A binder for this site on the putative RNA 2'-phosphotransferase of Aeromonas veronii faces a mixed chemical problem. Where a helical stretch runs out into a loop, nonpolar side chains sit among glutamates and exposed backbone, so groups that favor burial lie beside groups that need water or a polar partner. All structures and binding effects here are computed, and none is measured.

The target sequence is: MVDEKDFEKVSRVVSHALRHEPWLYELELGEQGWVTVDDLIKVLHRENSKWSDITTDTLVDMITASDKKRHEICDGKIRALYGTFCTEKTA

The starting minibinder is: PSPAFLRLARIAYSWLKNNPISDGESGIVFEKMLPKGKKIGLSEREVRLMLDMVLERIRRENQ

This is the structural model for those sequences.
Amino acid sequence: MVDEKDFEKVSRVVSHALRHEPWLYELELGEQGWVTVDDLIKVLHRENSKWSDITTDTLVDMITASDKKRHEICDGKIRALYGTFCTEKTA
Amino acid sequence: PSPAFLRLARIAYSWLKNNPISDGESGIVFEKMLPKGKKIGLSEREVRLMLDMVLERIRRENQ
Repeated sequence: MVDEKDFEKVSRVVSHALRHEPWLYELELGEQGWVTVDDLIKVLHRENSKWSDITTDTLVDMITASDKKRHEICDGKIRALYGTFCTEKTA
Repeated sequence: PSPAFLRLARIAYSWLKNNPISDGESGIVFEKMLPKGKKIGLSEREVRLMLDMVLERIRRENQ
């Protein structure tokens, strides 16, 4: 089970994977840096066995709880932000 | 080329398309990617060739 201290560690891995060194996580970026949430979840499950229960909802909670807007989720995809953004809402 | 080579090439291409670098930065990117390349079975020469190929492809696409 992922707790609040693990949210910070997960956030750092997500940012590192999406923005800095995706090759370390065997992660292929899409157009404009978008990655499917499913692919990112597979990365997180590989990084730590304690994170095996991370879901899309876990990532959304982590992102919406963050003081700083560093990521956006849109249509089942996620990317690291620098500037304008799209959030997880669809309506 | 080997499956590992092609896999790293796809990942490198995807990052470099989204994170353009100057000519002077290619050495830095090579040094950052090299440990991963070695971990998945590529020689230093293969990682260099992979990066050169990817950067050339992006250069042609930007013309």

Each mutant is built on the working design, the best so far, and compared with it. Substitutions are always in the binder.

The first mutant is S14→Y/N18→S, in helix 1. S14 lies against target E28 and L29 and hydrogen bonds to the L29 backbone, while N18 bonds to the backbone of target G30, Q32 and G33. The pair is predicted to be very harmful, and no reliable binding pose emerges. Tyrosine may be too large for the serine's place, though the two effects cannot be separated.

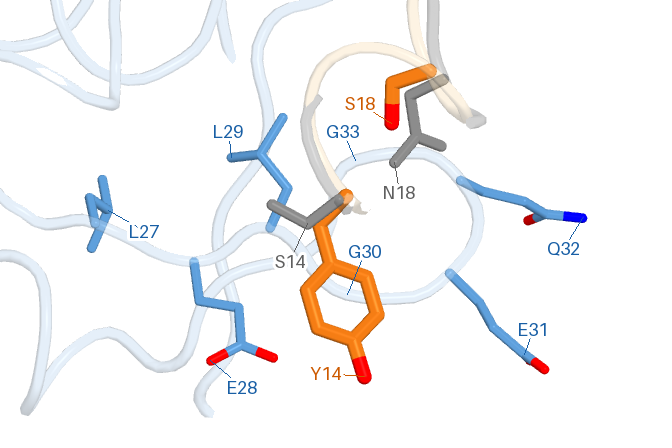
S14→Y/N18→S is overlaid on the earlier pose, with old side chains gray, new ones orange and target L27 through G33 blue. The close-ups each come from a single predicted structure, whose polar contacts are dashed; only those that persist from model to model count as bonds in the text.

S14→K/N18→R replaces the same two partners of the target's loop backbone with cations. This is expected to hurt badly, and the binder cannot be placed with confidence. Despite the nearby target glutamates, long charged side chains may not fit at one or both positions.

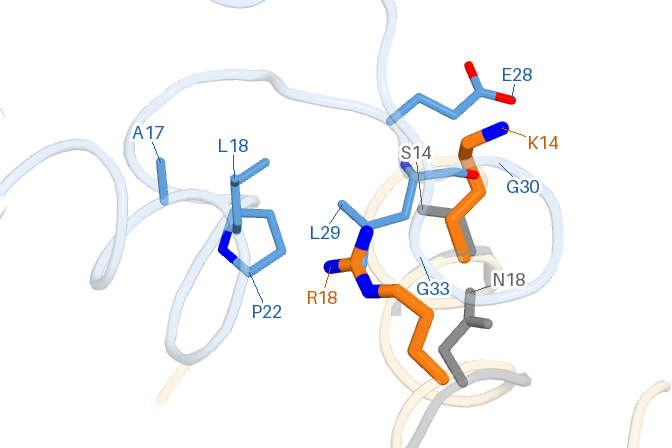
S14→K/N18→R is overlaid on the earlier pose near target E28, L29, G30 and G33.

I11→F/K32→R involves both helices. I11 in helix 1 nestles against target W23, E26 and L27, and K32 in helix 2 hydrogen bonds through its backbone to W23. The combination is predicted to be severely harmful, leaving no convincing complex. Since arginine retains the backbone group, crowding by phenylalanine is the likelier cause, although it is not tested alone.

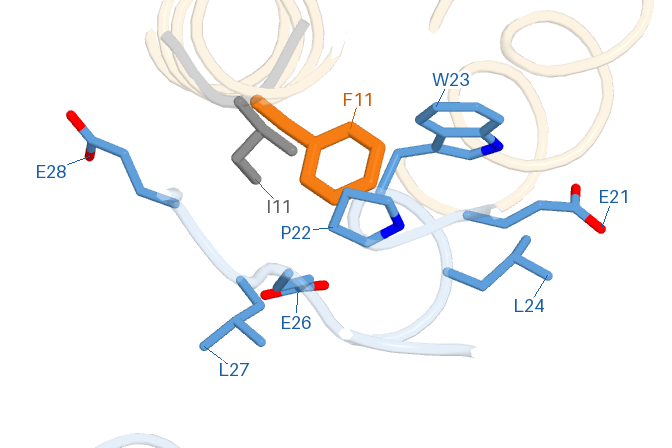
I11→F is overlaid on the earlier pose among target W23, E26 and L27.

S14→V changes only the serine that touches target E28 and bonds to the L29 backbone. It is expected to hurt greatly, and the pose becomes uncertain. Valine lacks the hydroxyl and adds a branch, which suggests, along with the tyrosine and lysine mutants, that this position needs a small hydrogen-bonding residue.

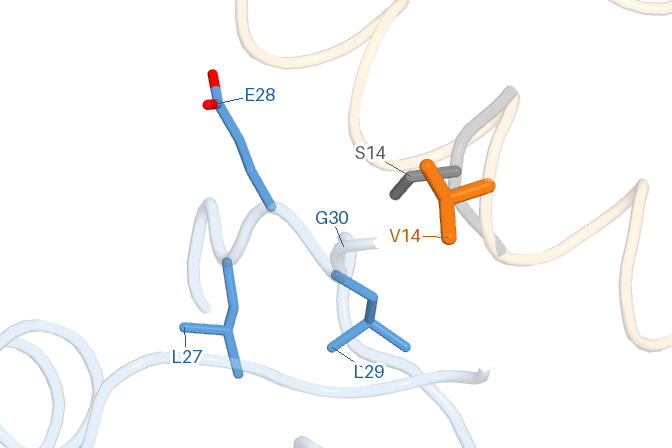
S14→V is shown beside target L27, E28, L29 and G30.

In R10→D/I40→Q, the helix 1 arginine being replaced forms a salt bridge with target E28, and the helix 2 isoleucine grazes target E26. Together the substitutions are predicted to be very harmful, with no dependable pose. Aspartate may repel E28, but the loss of a nonpolar side chain at position 40 could also matter.

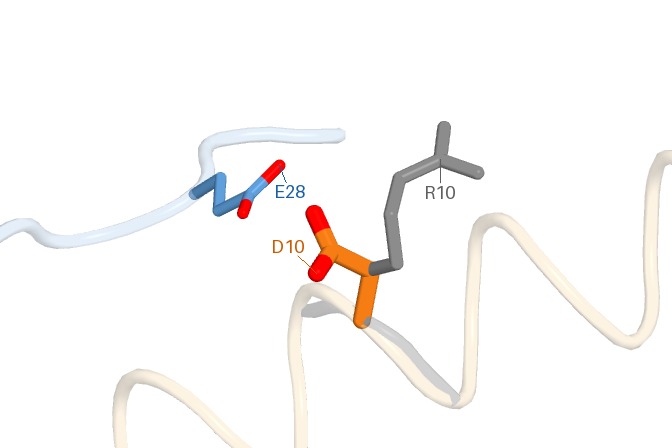
R10→D is overlaid on the earlier pose next to target E28.

I11→E puts a carboxylate where isoleucine meets target W23, E26 and L27. Expected to hurt severely, it yields no trustworthy complex. Burying a charge against tryptophan and leucine, close to another acid, is probably costly.

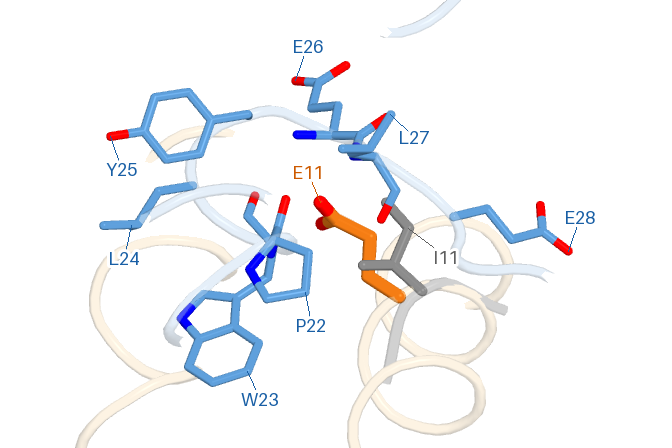
I11→E is overlaid on the earlier pose near target W23, E26, L27 and E28.

I11→V trims one carbon from that same isoleucine. The substitution is predicted to be harmful, though less so than glutamate. Valine still reaches target W23, E26 and L27, and binder N18 gains a contact with target L29, but the shorter side chain presumably fills the space less well.

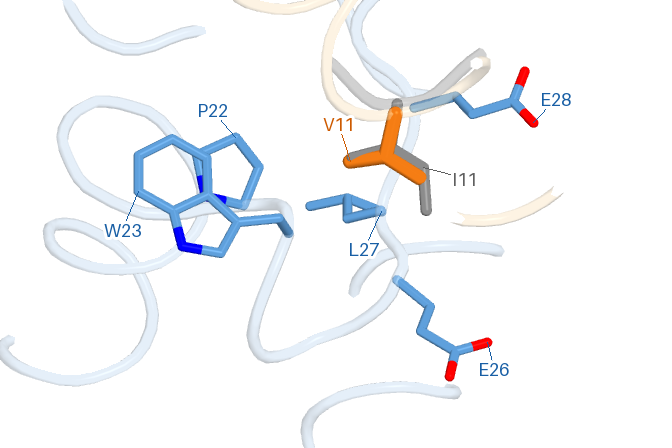
I11→V is shown with target P22, W23, E26, L27 and E28.

M33→D replaces the helix 2 methionine that rests on target W23. This is expected to hurt a great deal, and the binder finds no clear placement. A short, charged aspartate is probably a poor cover for an indole ring that a flexible thioether can mold itself around.

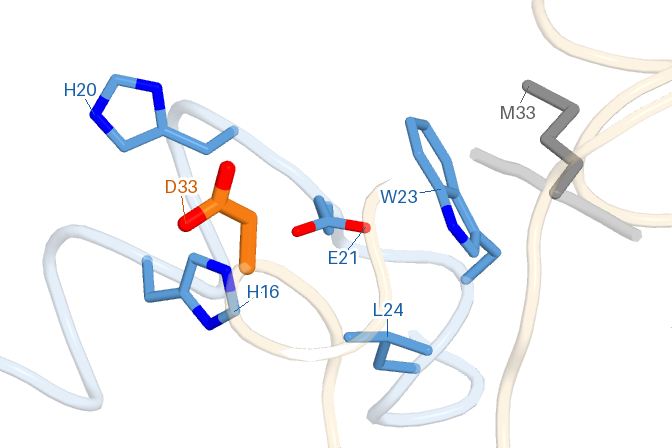
M33→D is overlaid on the earlier pose near target H20, E21, W23 and L24.

R10→T/K17→R removes the salt bridge to target E28 and exchanges a helix 1 lysine that has no lasting target contact. The pair is predicted to be helpful, and both substitutions enter the working design. T10 still touches E28, while R17 makes no steady contact. The salt bridge thus appears dispensable, but the contacts neither explain the gain nor assign it to either substitution.

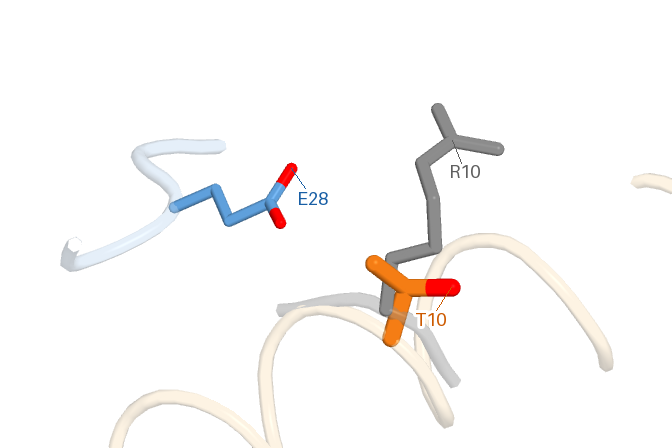
R10→T is shown beside target E28.

N19→S shortens a residue in the binder loop after helix 1 that only brushes target R19. It is expected to hurt badly, and no reliable pose remains. So light a contact does not explain this; the asparagine may help shape the end of the helix.

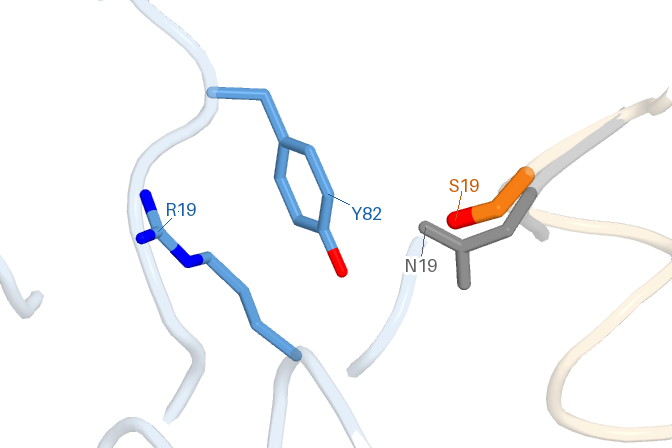
N19→S is shown with target R19 and Y82.

S26→A alters a helix 2 serine with no persistent target contact. The substitution is expected to help and is carried forward. Alanine makes no steady contact either, so the benefit may be indirect, perhaps through its stronger preference for a helix.

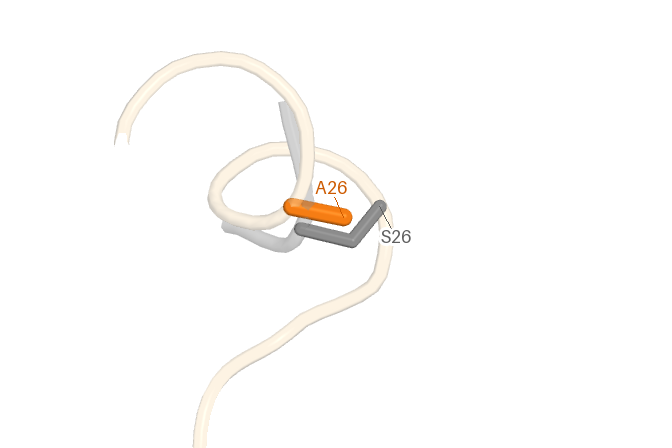
S26→A is shown with no target residue near enough to draw.

In N18→K/K36→L, the asparagine by now only skims target L29, G30, Q32 and G33. K36, in helix 2, lies along target W23, L24 and E26 and forms a salt bridge with E26. This mutant is predicted to be highly harmful and has no credible pose. Leucine cannot keep that ion pair, and lysine may suit position 18 poorly; either could be responsible.

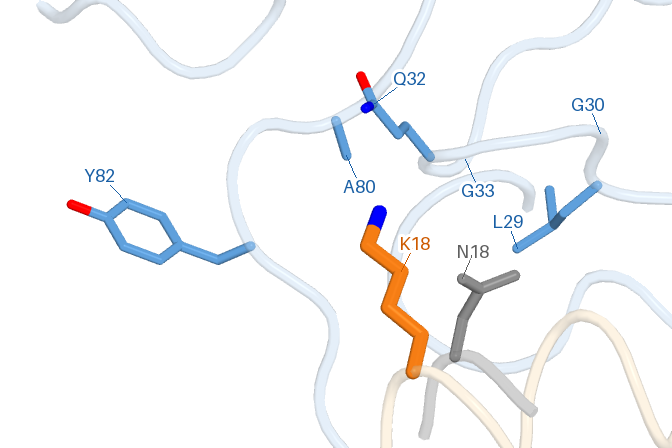
N18→K is shown near target L29, G30, Q32 and G33.

W15→L removes the helix 1 indole that hydrogen bonds to the backbone of target R19 and presses on P22 and W23. It is expected to hurt greatly, with the binder's position left unresolved. Nonpolar character alone seems insufficient, since leucine offers neither the broad ring nor its NH donor.

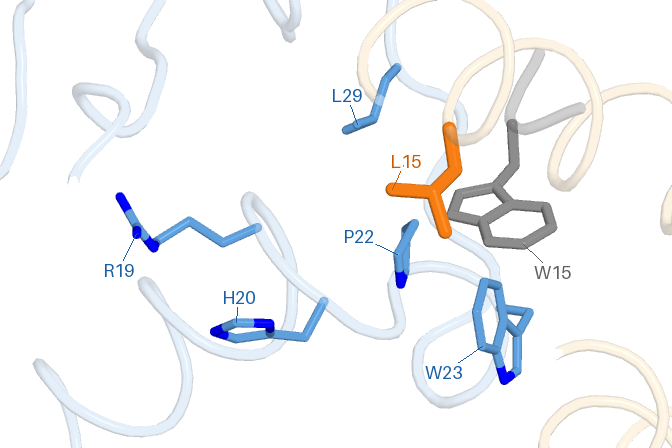
W15→L is shown with target R19, H20, P22, W23 and L29.

L8→I swaps a helix 1 leucine, in only glancing contact with target W23, for its isomer. The swap is predicted to be very harmful. I8 has no steady target contact, but that small loss hardly accounts for the effect. Branching nearer the backbone may disturb the binder's own helix or packing.

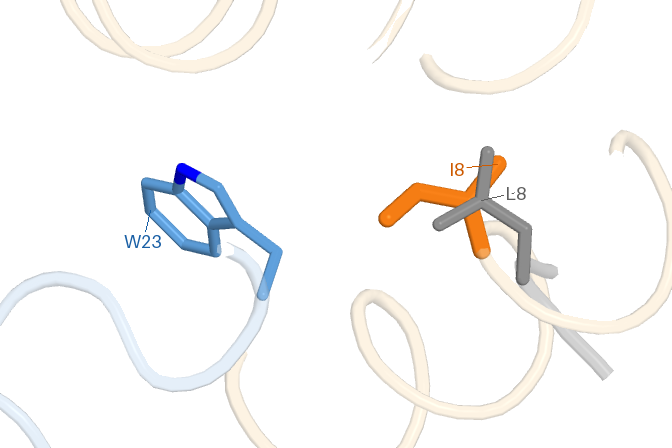
L8→I is shown next to target W23.

N18→L places a nonpolar side chain where asparagine lightly meets target L29, G30, Q32 and G33. Predicted to be helpful, it joins the working design. L18 settles against target L29 and Q32, and binder R17 gains a hydrogen bond to the backbone of target G30. Leucine probably trades marginal polar contacts for better packing, while also favoring the helix.

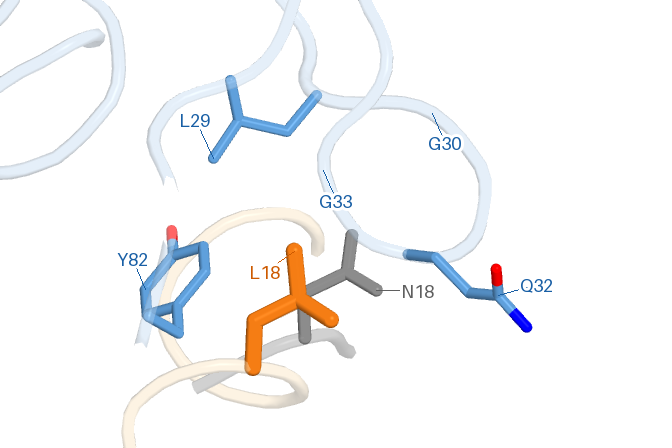
N18→L is shown with target L29, G30, Q32, G33 and Y82.

W15→E replaces the tryptophan that bonds to the target R19 backbone and now touches L29 as well as P22 and W23. The substitution is expected to hurt severely, and no well-defined complex results. As with leucine, losing the ring and its donor is the likely cause, here compounded by a charge among nonpolar neighbors.

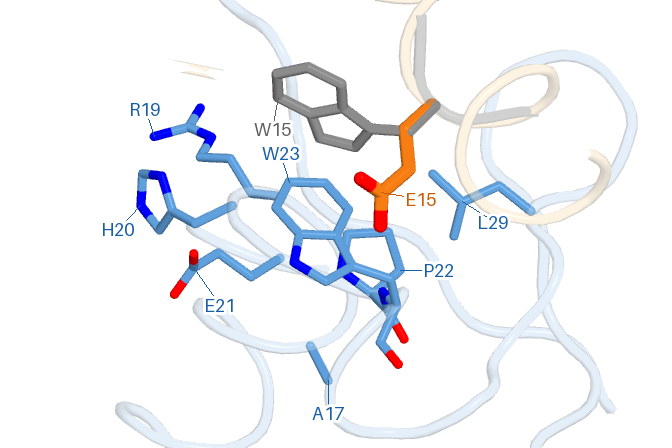
W15→E is overlaid on the earlier pose near target R19, P22, W23 and L29.

L18→P exchanges the leucine seated against target L29 and Q32. This is predicted to be strongly harmful, so leucine stays. P18 holds no steady target contact, binder I11 loses touch with target P22 and E28, and binder R17 loses a hydrogen bond to the target L29 backbone. Proline, lacking an amide hydrogen, probably distorts the end of helix 1 and shifts its neighbors.

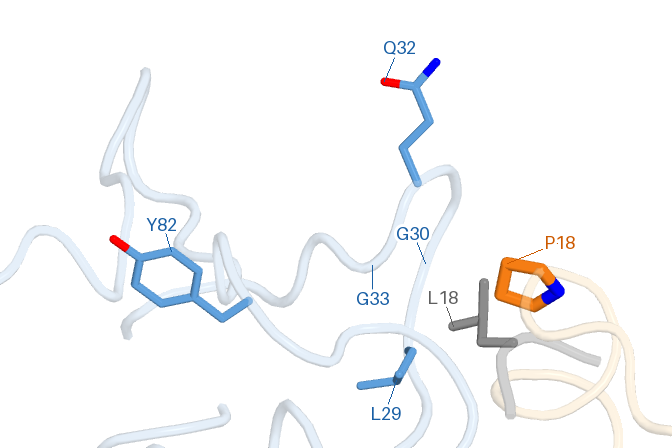
L18→P is shown with target L29, G30, Q32, G33 and Y82.

The best design overall carries R10→T/K17→R/N18→L/S26→A. Together these substitutions are expected to help greatly relative to the start, and the interface is modelled with confidence.

Its sequence is: PSPAFLRLATIAYSWLRLNPISDGEAGIVFEKMLPKGKKIGLSEREVRLMLDMVLERIRRENQ

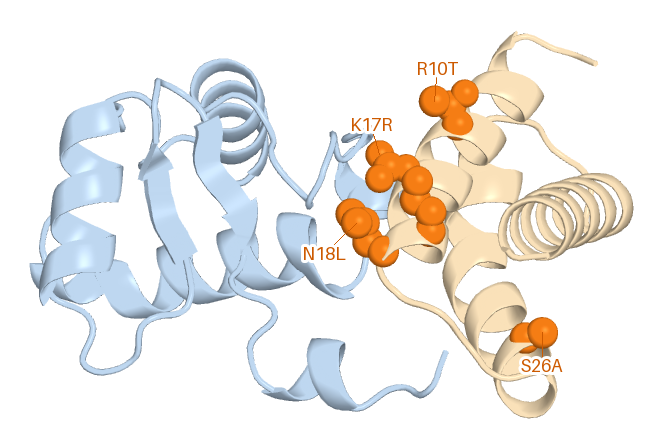
The whole final complex shows the target in pale blue and the binder in pale orange, with side chains that differ from the start as orange spheres.

The predictions favor a binder that surrounds target W23 with closely fitted side chains and hydrogen bonds to the adjoining loop backbone. On binder helix 1, that means isoleucine at 11, a small serine at 14 for the target L29 backbone, and tryptophan at 15 for both packing and the bond to target R19. Leucine at 18 covers target L29 and Q32, and arginine at 17 reaches the backbone of L29 and G30. A neutral threonine serves at 10, though it is assessed only together with that arginine. On helix 2, M33 and the K32 backbone engage target W23, K36 pairs with target E26, and alanine is preferred to serine at 26, away from the interface.

The predictions disfavor acids at binder positions 11, 15 and 33, larger side chains at 14, smaller ones at 11 and 15, and proline at 18. They also favor keeping binder L8 and N19, where even conservative substitutions are expected to hurt badly despite how little those residues touch the target.